Designing a minibinder against a Paenibacillus phage portal protein

This site on a Paenibacillus phage portal protein posed a problem of mixed chemistry. Aromatic and aliphatic side chains lay among lysines and acidic residues, so a binder had to cover the greasy parts without leaving nearby charges short of water or a partner.

Target sequence: MAATATKSMDLFMKGKAKQVVLEEVVVSKRYVDEEGNPIPFTLKAVDTKRIEELQDECTVPQFKKGKKIGEEIDWKRFACRLAVETTVYPNFRDQELLNSYGIVDPCELVKEILNVGGEYAELIQAVQRVNGFDTDFEELVDEAKN

Starting minibinder, 63 residues with three helices: SSDEFDPIKLFDLIAKKFGHKPGAPKILKDGKEYIDEAIKNGASQDELKSALAELHMMLSYAP

Predicted complex (target, then binder):
């Protein structure tokens, strides 16, 4: 019986997974509440299907002498799109927020809101951490110090 | 200054970490051109750190 027992699939049934945990991180101290406390950003891991869709959306054709010779991903734009997608609050796709800055591209908005003193780098690192990728960037920065 | 980082050394460390990936060569080539141009144009330490953080993230997702 034990040698031939089939493991139950019950623990993998729809609804059994623990909820994805939101992470709050103070990316910038320049945005404060009524009491003067920095307002944290709220980040949520992006699922695999959506990451693949983002990669596809950032895929651009390559041409040589007017002929399409292939496709490649605009990785710089993908990184920014993923940061926008990972950030639940502030919502960089919020139309009133975009209008306040006179900006139509959420990637342009995030860089404008975080335009001082390494704030964007802080967001990028938090996005990597929340999405389960390497978080050793600051260690590499420390190793590269003069 | 001991508090400043060397952007070329940081790029090289990132390249060492991710250089095994099949997708890395194109990303690293474009990234190096960007970093070299930014240095030439007088980019700040913060600007260079942001660009290199973004490069690190791009390479993390590369196949």
């Amino acid at each position: 019986m034990a040698a031939t027992a089939t493991k139950s699939m019950d623990l993998f049934m729809k609804g059994k997974a623990k909820q994805v945990v939101l992470e709050e991180v103070v990316v910038s101290k320049r945005y404060v509440d009524e009491e003067g406390n920095p307002i944290p950003f709220t980040l949520k891991a992006v699922d695999t299907k959506r990451i693949e869709e983002l990669q596809d959306e950032c895929t651009v054709p390559q041409f040589k002498k007017g002929k399409k010779i292939g496709e490649e991903i605009d990785w710089k734009r993908f990184a920014c799109r993923l940061a926008v997608e990972t950030t639940v609050y502030p919502n960089f796709r919020d139309q009133e927020l975009l209008n306040s800055y006179g900006i139509v591209d959420p990637c342009e908005l995030v860089k404008e809101i975080l335009n001082v003193g390494g704030e964007y780098a802080e967001l990028i690192q938090a996005v990597q951490r929340v999405n389960g990728f390497d978080t050793d960037f600051e260690e590499l920065v420390d190793e590269a110090k003069n | 200054s001991s508090d400043e980082f060397d952007p070329i050394k940081l790029f090289d460390l990132i390249a060492k970490k991710f250089g095994h990936k099949p997708g890395a060569p194109k990303i690293l080539k474009d990234g190096k051109e960007y970093i070299d141009e930014a240095i030439k144009n007088g980019a700040s330490q913060d600007e260079l750190k942001s660009a290199l953080a973004e490069l690190h993230m791009m390479l993390s997702y590369a196949p």

All structures and changes in binding described here were computed, not measured. Each candidate was made from the current lead, initially the starting design, and compared with it. Swapped residues belong to the binder, and the partners they touched belong to the target.

The first candidate carried Tyr34Phe/Ser50Asn. Tyr34, in helix 2, had no steady target contact, and Ser50, in helix 3, only grazed Gly118, Tyr120 and Ala121. The pair was predicted to bind better and became the current lead. Phe34 lay against Trp75 and Lys76, while Asn50 packed against Tyr120 and hydrogen-bonded to the Ala121 backbone. Two underused positions had found partners, and either could have supplied the gain.

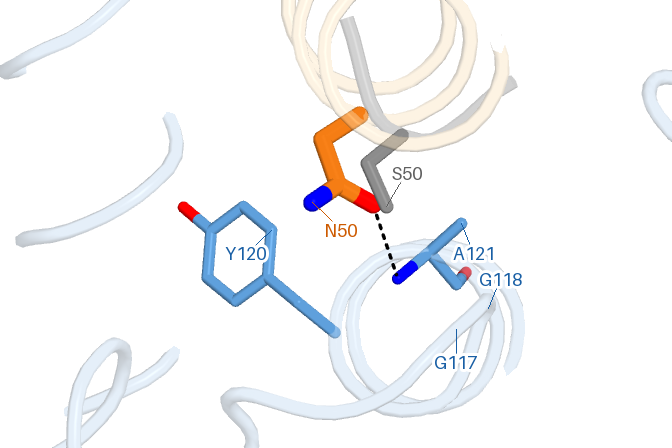
Ser50Asn beside target Gly117, Gly118, Tyr120 and Ala121, with the old side chain in gray, the new one in orange and target residues in blue. In every panel, a dashed line is a polar contact in that particular model; the text goes by what most predictions agree on, which may be fewer bonds.

In Lys17Asn/His56Met, helix 1 residue Lys17 had formed salt bridges with Asp134 and Asp136, while His56, in helix 3, had hydrogen-bonded to Gln128 and Asp136 and touched Phe137. These swaps were expected to reduce affinity and were dropped. Asn17 merely brushed Leu140, and Met56 rested on Thr135 and Phe137. The likely cost was leaving an acidic loop without its polar partners, though the two effects could not be separated.

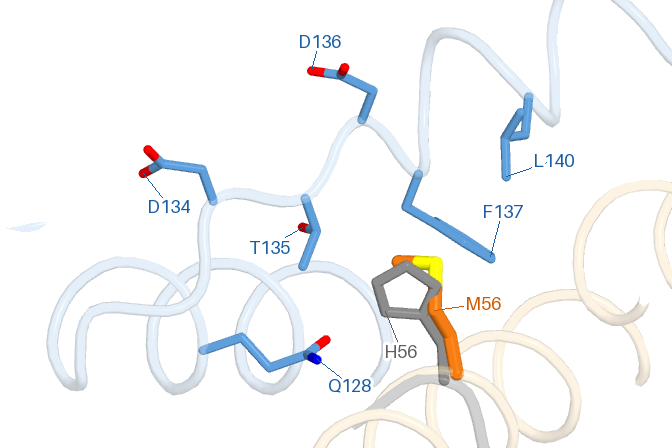
His56Met with target Gln128, Asp134, Thr135, Asp136 and Phe137.

Ile27Ala/Phe34His changed two helix 2 residues, of which Ile27 had lightly touched Ile73 and Phe34 had covered Trp75 and Lys76. The candidate was predicted to bind far worse. Ala27 had no steady contact, His34 only skimmed Lys76, and the salt bridge from binder Glu54 to target Lys76 disappeared. Smaller, less hydrophobic side chains probably left this patch poorly covered.

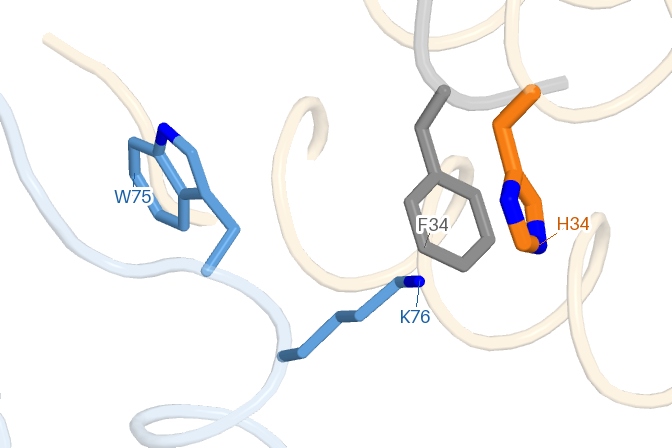
Phe34His with target Trp75 and Lys76.

Asp30Ser replaced a helix 2 carboxylate that had sat close to another negative charge, target Glu72. This single swap was expected to enhance affinity and joined the current lead. Ser30 hydrogen-bonded to Trp75. A small neutral hydroxyl plausibly helped twice, by relieving repulsion and by giving the indole a polar partner.

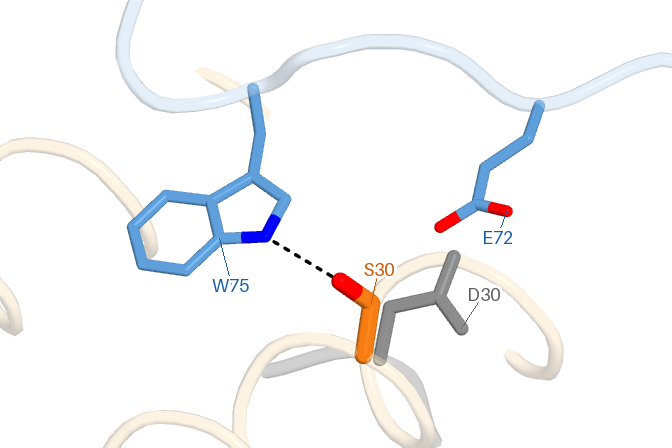
Asp30Ser with target Glu72 and Trp75.

Leu55Ile/Met58Lys altered helix 3, where Leu55 had touched Trp75 and Met58 had lain against Ile73, Trp75 and Phe78. Predicted binding was far worse. Ile55 lost steady contact, Lys58 kept only Trp75, and binder Ser30 and Phe34 both lost their contacts with that tryptophan. A charge among hydrophobic residues may have been costly, as may the beta-branched isoleucine, which fits a helix less readily than leucine.

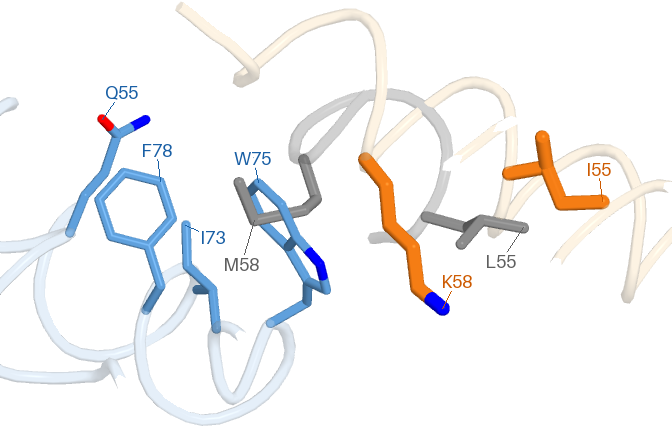
Met58Lys and Leu55Ile with target Gln55, Ile73, Trp75 and Phe78.

Gly31Phe/Glu54Phe introduced two aromatic rings. Gly31, in helix 2, had hardly reached Trp75. Glu54, in helix 3, had formed salt bridges with Lys76 and Lys111, hydrogen-bonded to Tyr120 and packed against Trp75 and Ala79. The swaps were expected to reduce affinity sharply. Phe31 met Trp75, and Phe54 lay among Phe78, Ala79, Leu82, Ile124 and Gln128. The new packing apparently could not repay the loss of the charged network, and bulk at position 31 may also have disturbed the fit.

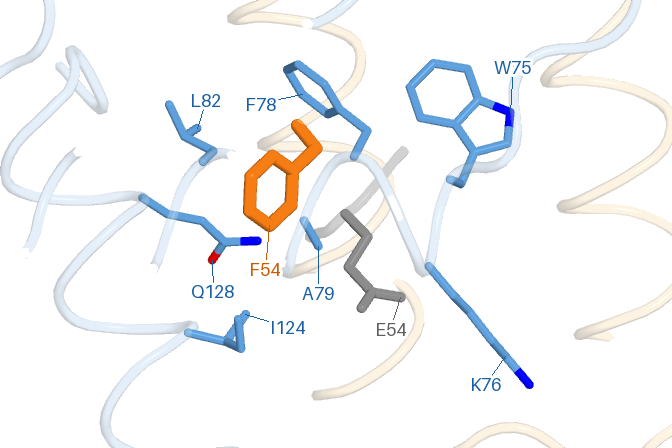
Glu54Phe with target Trp75, Lys76, Phe78, Ala79, Leu82, Ile124 and Gln128.

Ala51Val/Met58Gln combined a helix 3 position that had just brushed Trp75 and Lys76 with the methionine beside Ile73, Trp75 and Phe78. This candidate was predicted to bind far worse. Val51 had no steady contact, Gln58 reached only Trp75, and binder Phe34 again came away from that ring. A long polar side chain seemed a poor match at position 58, although a beta-branched swap once more shared the possible blame.

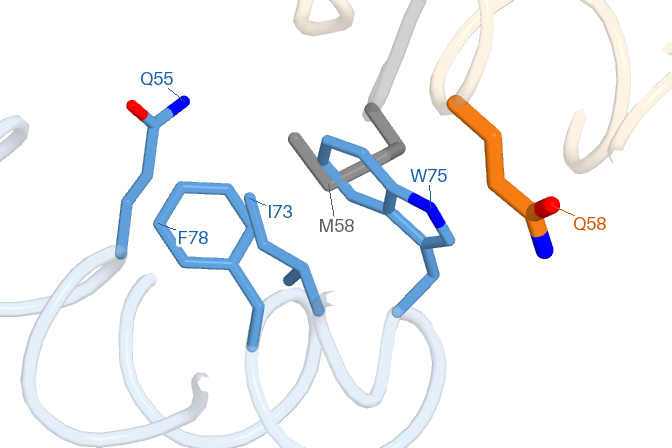
Met58Gln with target Gln55, Ile73, Trp75 and Phe78.

His56Asn, tried alone, replaced the histidine that had hydrogen-bonded to Gln128 and Asp136 and touched Phe137. It was predicted to bind about as well as the current lead and was not kept. Asn56 retained only the Phe137 contact. The histidine's hydrogen bonds therefore seemed to add little, which shifted suspicion for the earlier loss toward Lys17Asn or toward methionine in particular.

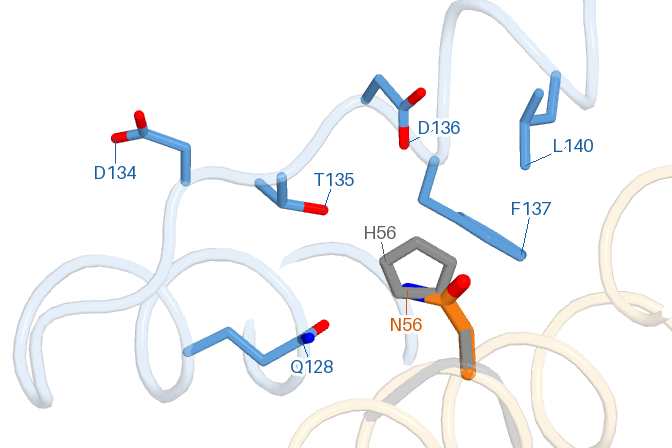
His56Asn with target Gln128, Asp136 and Phe137.

Asp46His changed a residue early in helix 3 that had rested against Gly117. Expected affinity stayed about level, and Asp46 remained. His46 touched the same glycine, which offered no side chain to favor an acid or an imidazole.

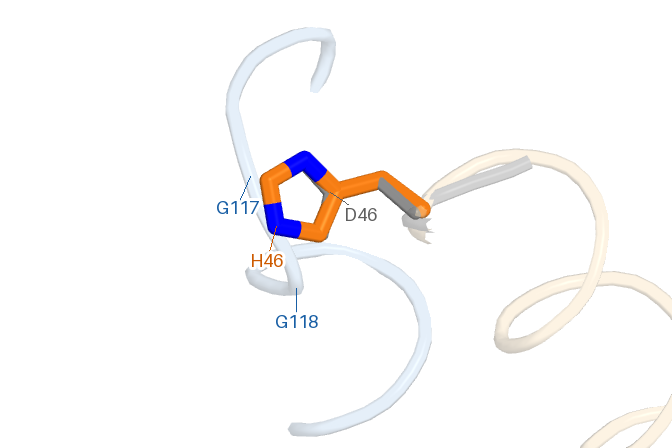
Asp46His with target Gly117 and Gly118.

His56Asp/Tyr61Phe paired the histidine facing Gln128, Asp136 and Phe137 with a tyrosine, late in helix 3, that had packed against Ile51, Phe78 and Phe133. The candidate was predicted to bind better and became the current lead. Phe61 kept those partners and added Leu82. Asp56 hydrogen-bonded to Gln128 and Thr135 and still touched Phe137, although it sat near the like charge of Asp136. Removing a hydroxyl from hydrophobic surroundings was a plausible benefit, but neither swap was tested alone.

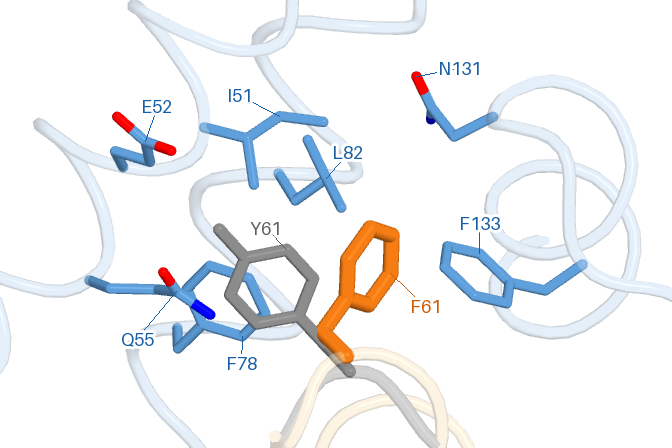
Tyr61Phe with target Ile51, Phe78, Leu82 and Phe133.

Ser2Pro/Lys9Val lay near the binder's N-terminus. Ser2 had grazed Lys145 and Asn146, while Lys9, in helix 1, had touched Ala144 and hydrogen-bonded to the Glu143 backbone. Predicted binding was essentially unchanged, and neither swap was kept. Pro2 stayed peripheral, and Val9 touched Ala144 without the hydrogen bond, which may have been worth little so close to solvent.

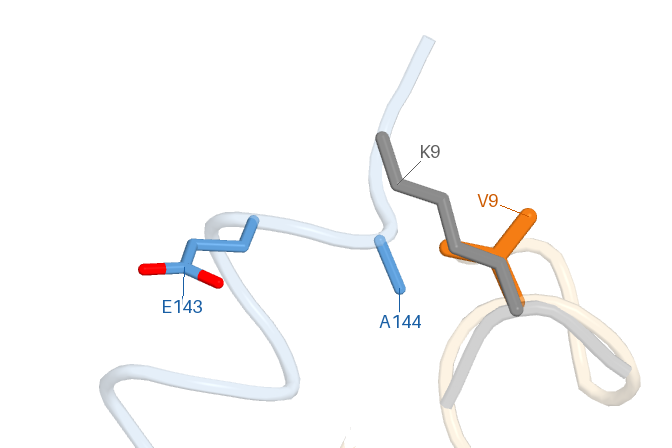
Lys9Val with target Glu143 and Ala144.

In Phe5Glu/Ser30Ile, the loop residue Phe5 had covered Val141, Ala144 and Lys145, and Ser30 by now hydrogen-bonded to both Glu72 and Trp75. The pair was expected to reduce affinity. Glu5 still touched Val141 and Ala144, Ile30 leaned on Glu72 with no hydrogen bonds, and the backbone bond from binder Glu4 to target Asn146 was lost. Either mismatch could have been responsible, since a charge now faced nonpolar residues and a hydrocarbon faced a carboxylate.

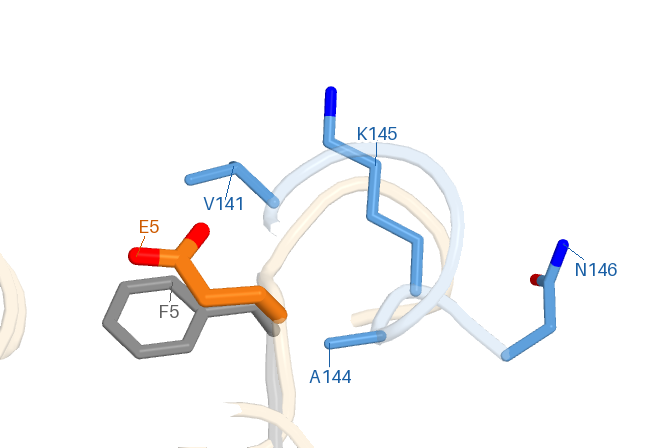
Phe5Glu with target Val141, Ala144, Lys145 and Asn146.

Glu4Asp/Met58Ala shortened two side chains. Glu4, in the N-terminal loop, had made a backbone-to-backbone hydrogen bond with Asn146, and Met58 had contacted Ile73, Trp75 and Phe78. The candidate was predicted to bind about the same, so the current lead stood. Asp4 kept the backbone bond and Ala58 touched only Trp75, while binder Ile27 gained Trp75 and binder Phe61 gained a backbone hydrogen bond to Gln55. Neighbors may thus have compensated. Lost methionine packing alone now seemed a poor explanation for the lysine and glutamine results, leaving their polarity or their companion swaps as likelier causes.

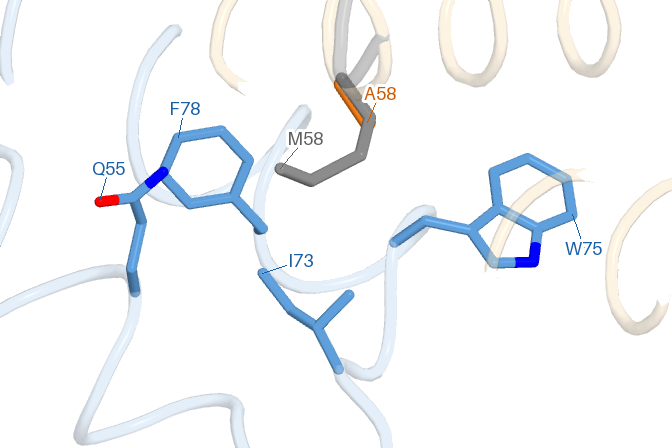
Met58Ala with target Gln55, Ile73, Trp75 and Phe78.

Lys9Val was then tried by itself, again replacing the lysine that had touched Ala144 and bonded to the Glu143 backbone. No real change in affinity was expected, and it was set aside. Val9 kept Ala144, while binder Glu4 lost its bond to target Asn146 and binder Phe5 lost target Lys145. These outermost contacts appeared to matter little.

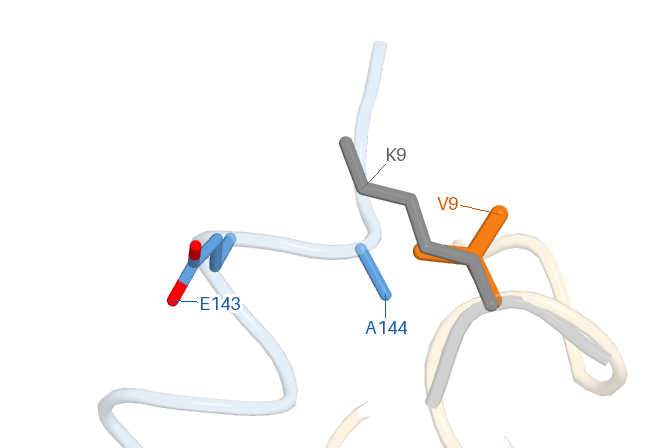
Lys9Val as a single swap, with target Glu143 and Ala144.

Leu13Asn/Met58Ala involved a helix 1 leucine that had lain against Leu140 and Glu143, along with the methionine beside Ile73, Trp75 and Phe78. Binding was predicted to be much the same, and the pair was not adopted. Asn13 still touched Leu140 and hydrogen-bonded to its backbone, perhaps offsetting the lost hydrophobic surface. Ala58 again kept only Trp75, with binder Ile27 also reaching that ring.

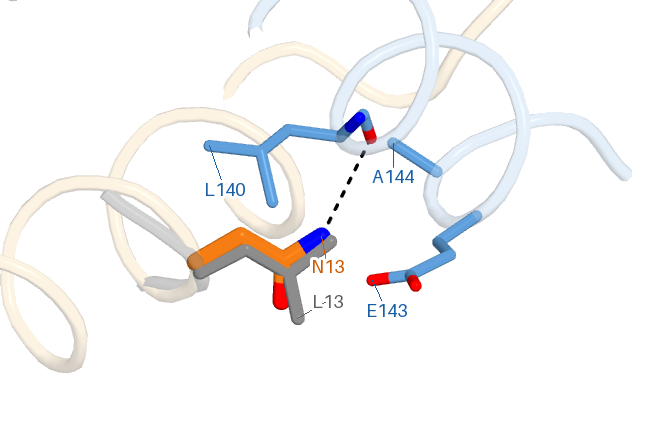
Leu13Asn with target Leu140, Glu143 and Ala144.

With Ile27Gln/Glu54Ala, Ile27 had packed against Ile73, and Glu54 had linked Lys76, Lys111 and Tyr120 while touching Trp75, Ala79 and Ile124. A large reduction in affinity was expected. Gln27 only skirted Glu72, Ile73 and Trp75, and Ala54 retained just Trp75. Both a large and a small replacement for Glu54 had now accompanied steep predicted losses, pointing to its carboxylate. Ile27 had also been replaced in two such candidates, however, so the blame could not be divided.

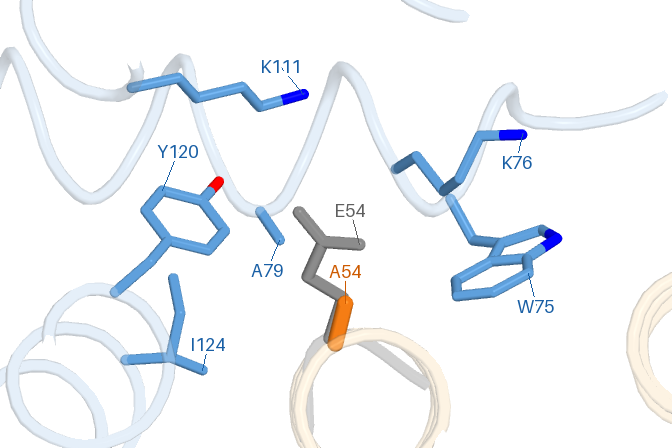
Glu54Ala with target Trp75, Lys76, Ala79, Lys111, Tyr120 and Ile124.

Glu4Asp on its own shortened the loop residue whose backbone had bonded to Asn146. It was predicted to bind about equally well and was not retained. Asp4 made the same bond, as suited a contact that did not use the side chain.

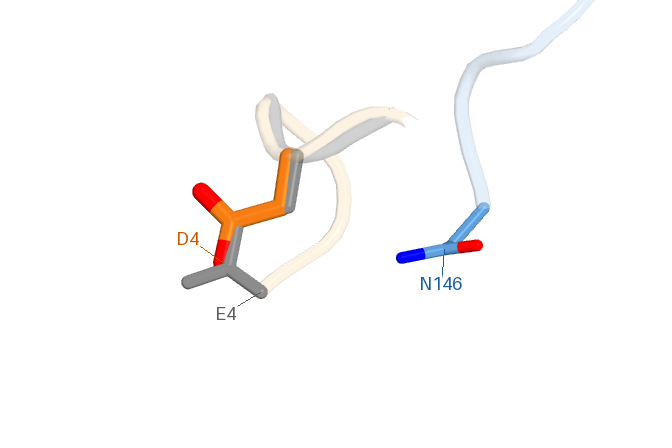
Glu4Asp with target Asn146.

The best design overall carried Asp30Ser/Tyr34Phe/Ser50Asn/His56Asp/Tyr61Phe. It was predicted to bind far better than the starting design, and its interface was modelled with confidence.

Final sequence: SSDEFDPIKLFDLIAKKFGHKPGAPKILKSGKEFIDEAIKNGASQDELKNALAELDMMLSFAP

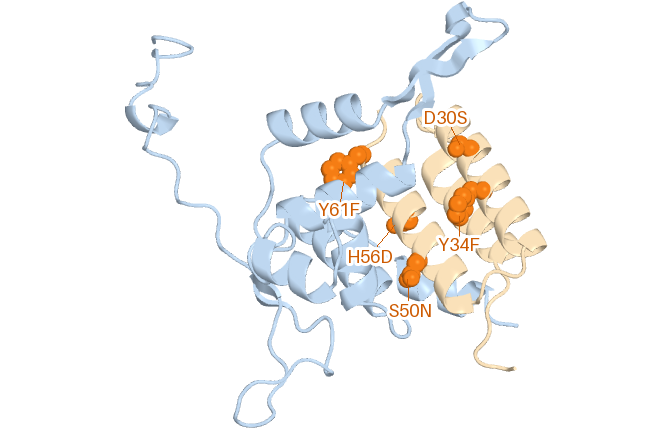
The whole final complex, with the target in pale blue, the binder in pale orange and side chains that differ from the start as orange spheres.

The predictions favored a binder that surrounded target Trp75, using phenylalanine at position 34, leucine at 55, isoleucine beside target Ile73 at 27, and a small neutral hydrogen-bonding residue at 30. They favored glutamate at 54 to engage target Lys76, Lys111 and Tyr120, asparagine at 50 to reach the Ala121 backbone, and phenylalanine at 61 among Ile51, Phe78, Leu82 and Phe133. Position 56 accepted small polar residues, while the current lead always kept Lys17 by the acidic loop and Phe5 over the target's C-terminal end. Binder Leu10, Leu52, Ala53 and Met57 supplied further hydrophobic packing but were never varied.

Binder positions 2, 4, 9, 13 and 46 tolerated the swaps tried, and 58 tolerated alanine. The predictions argued most cleanly against an acid at 30, next to target Glu72. On the less certain evidence of paired swaps, they also discouraged removing the carboxylate at 54, placing a long polar side chain at 58, putting bulk at 31 or beta branching at 51 or 55, and thinning the hydrophobic cover that helix 2 gave the target around Trp75.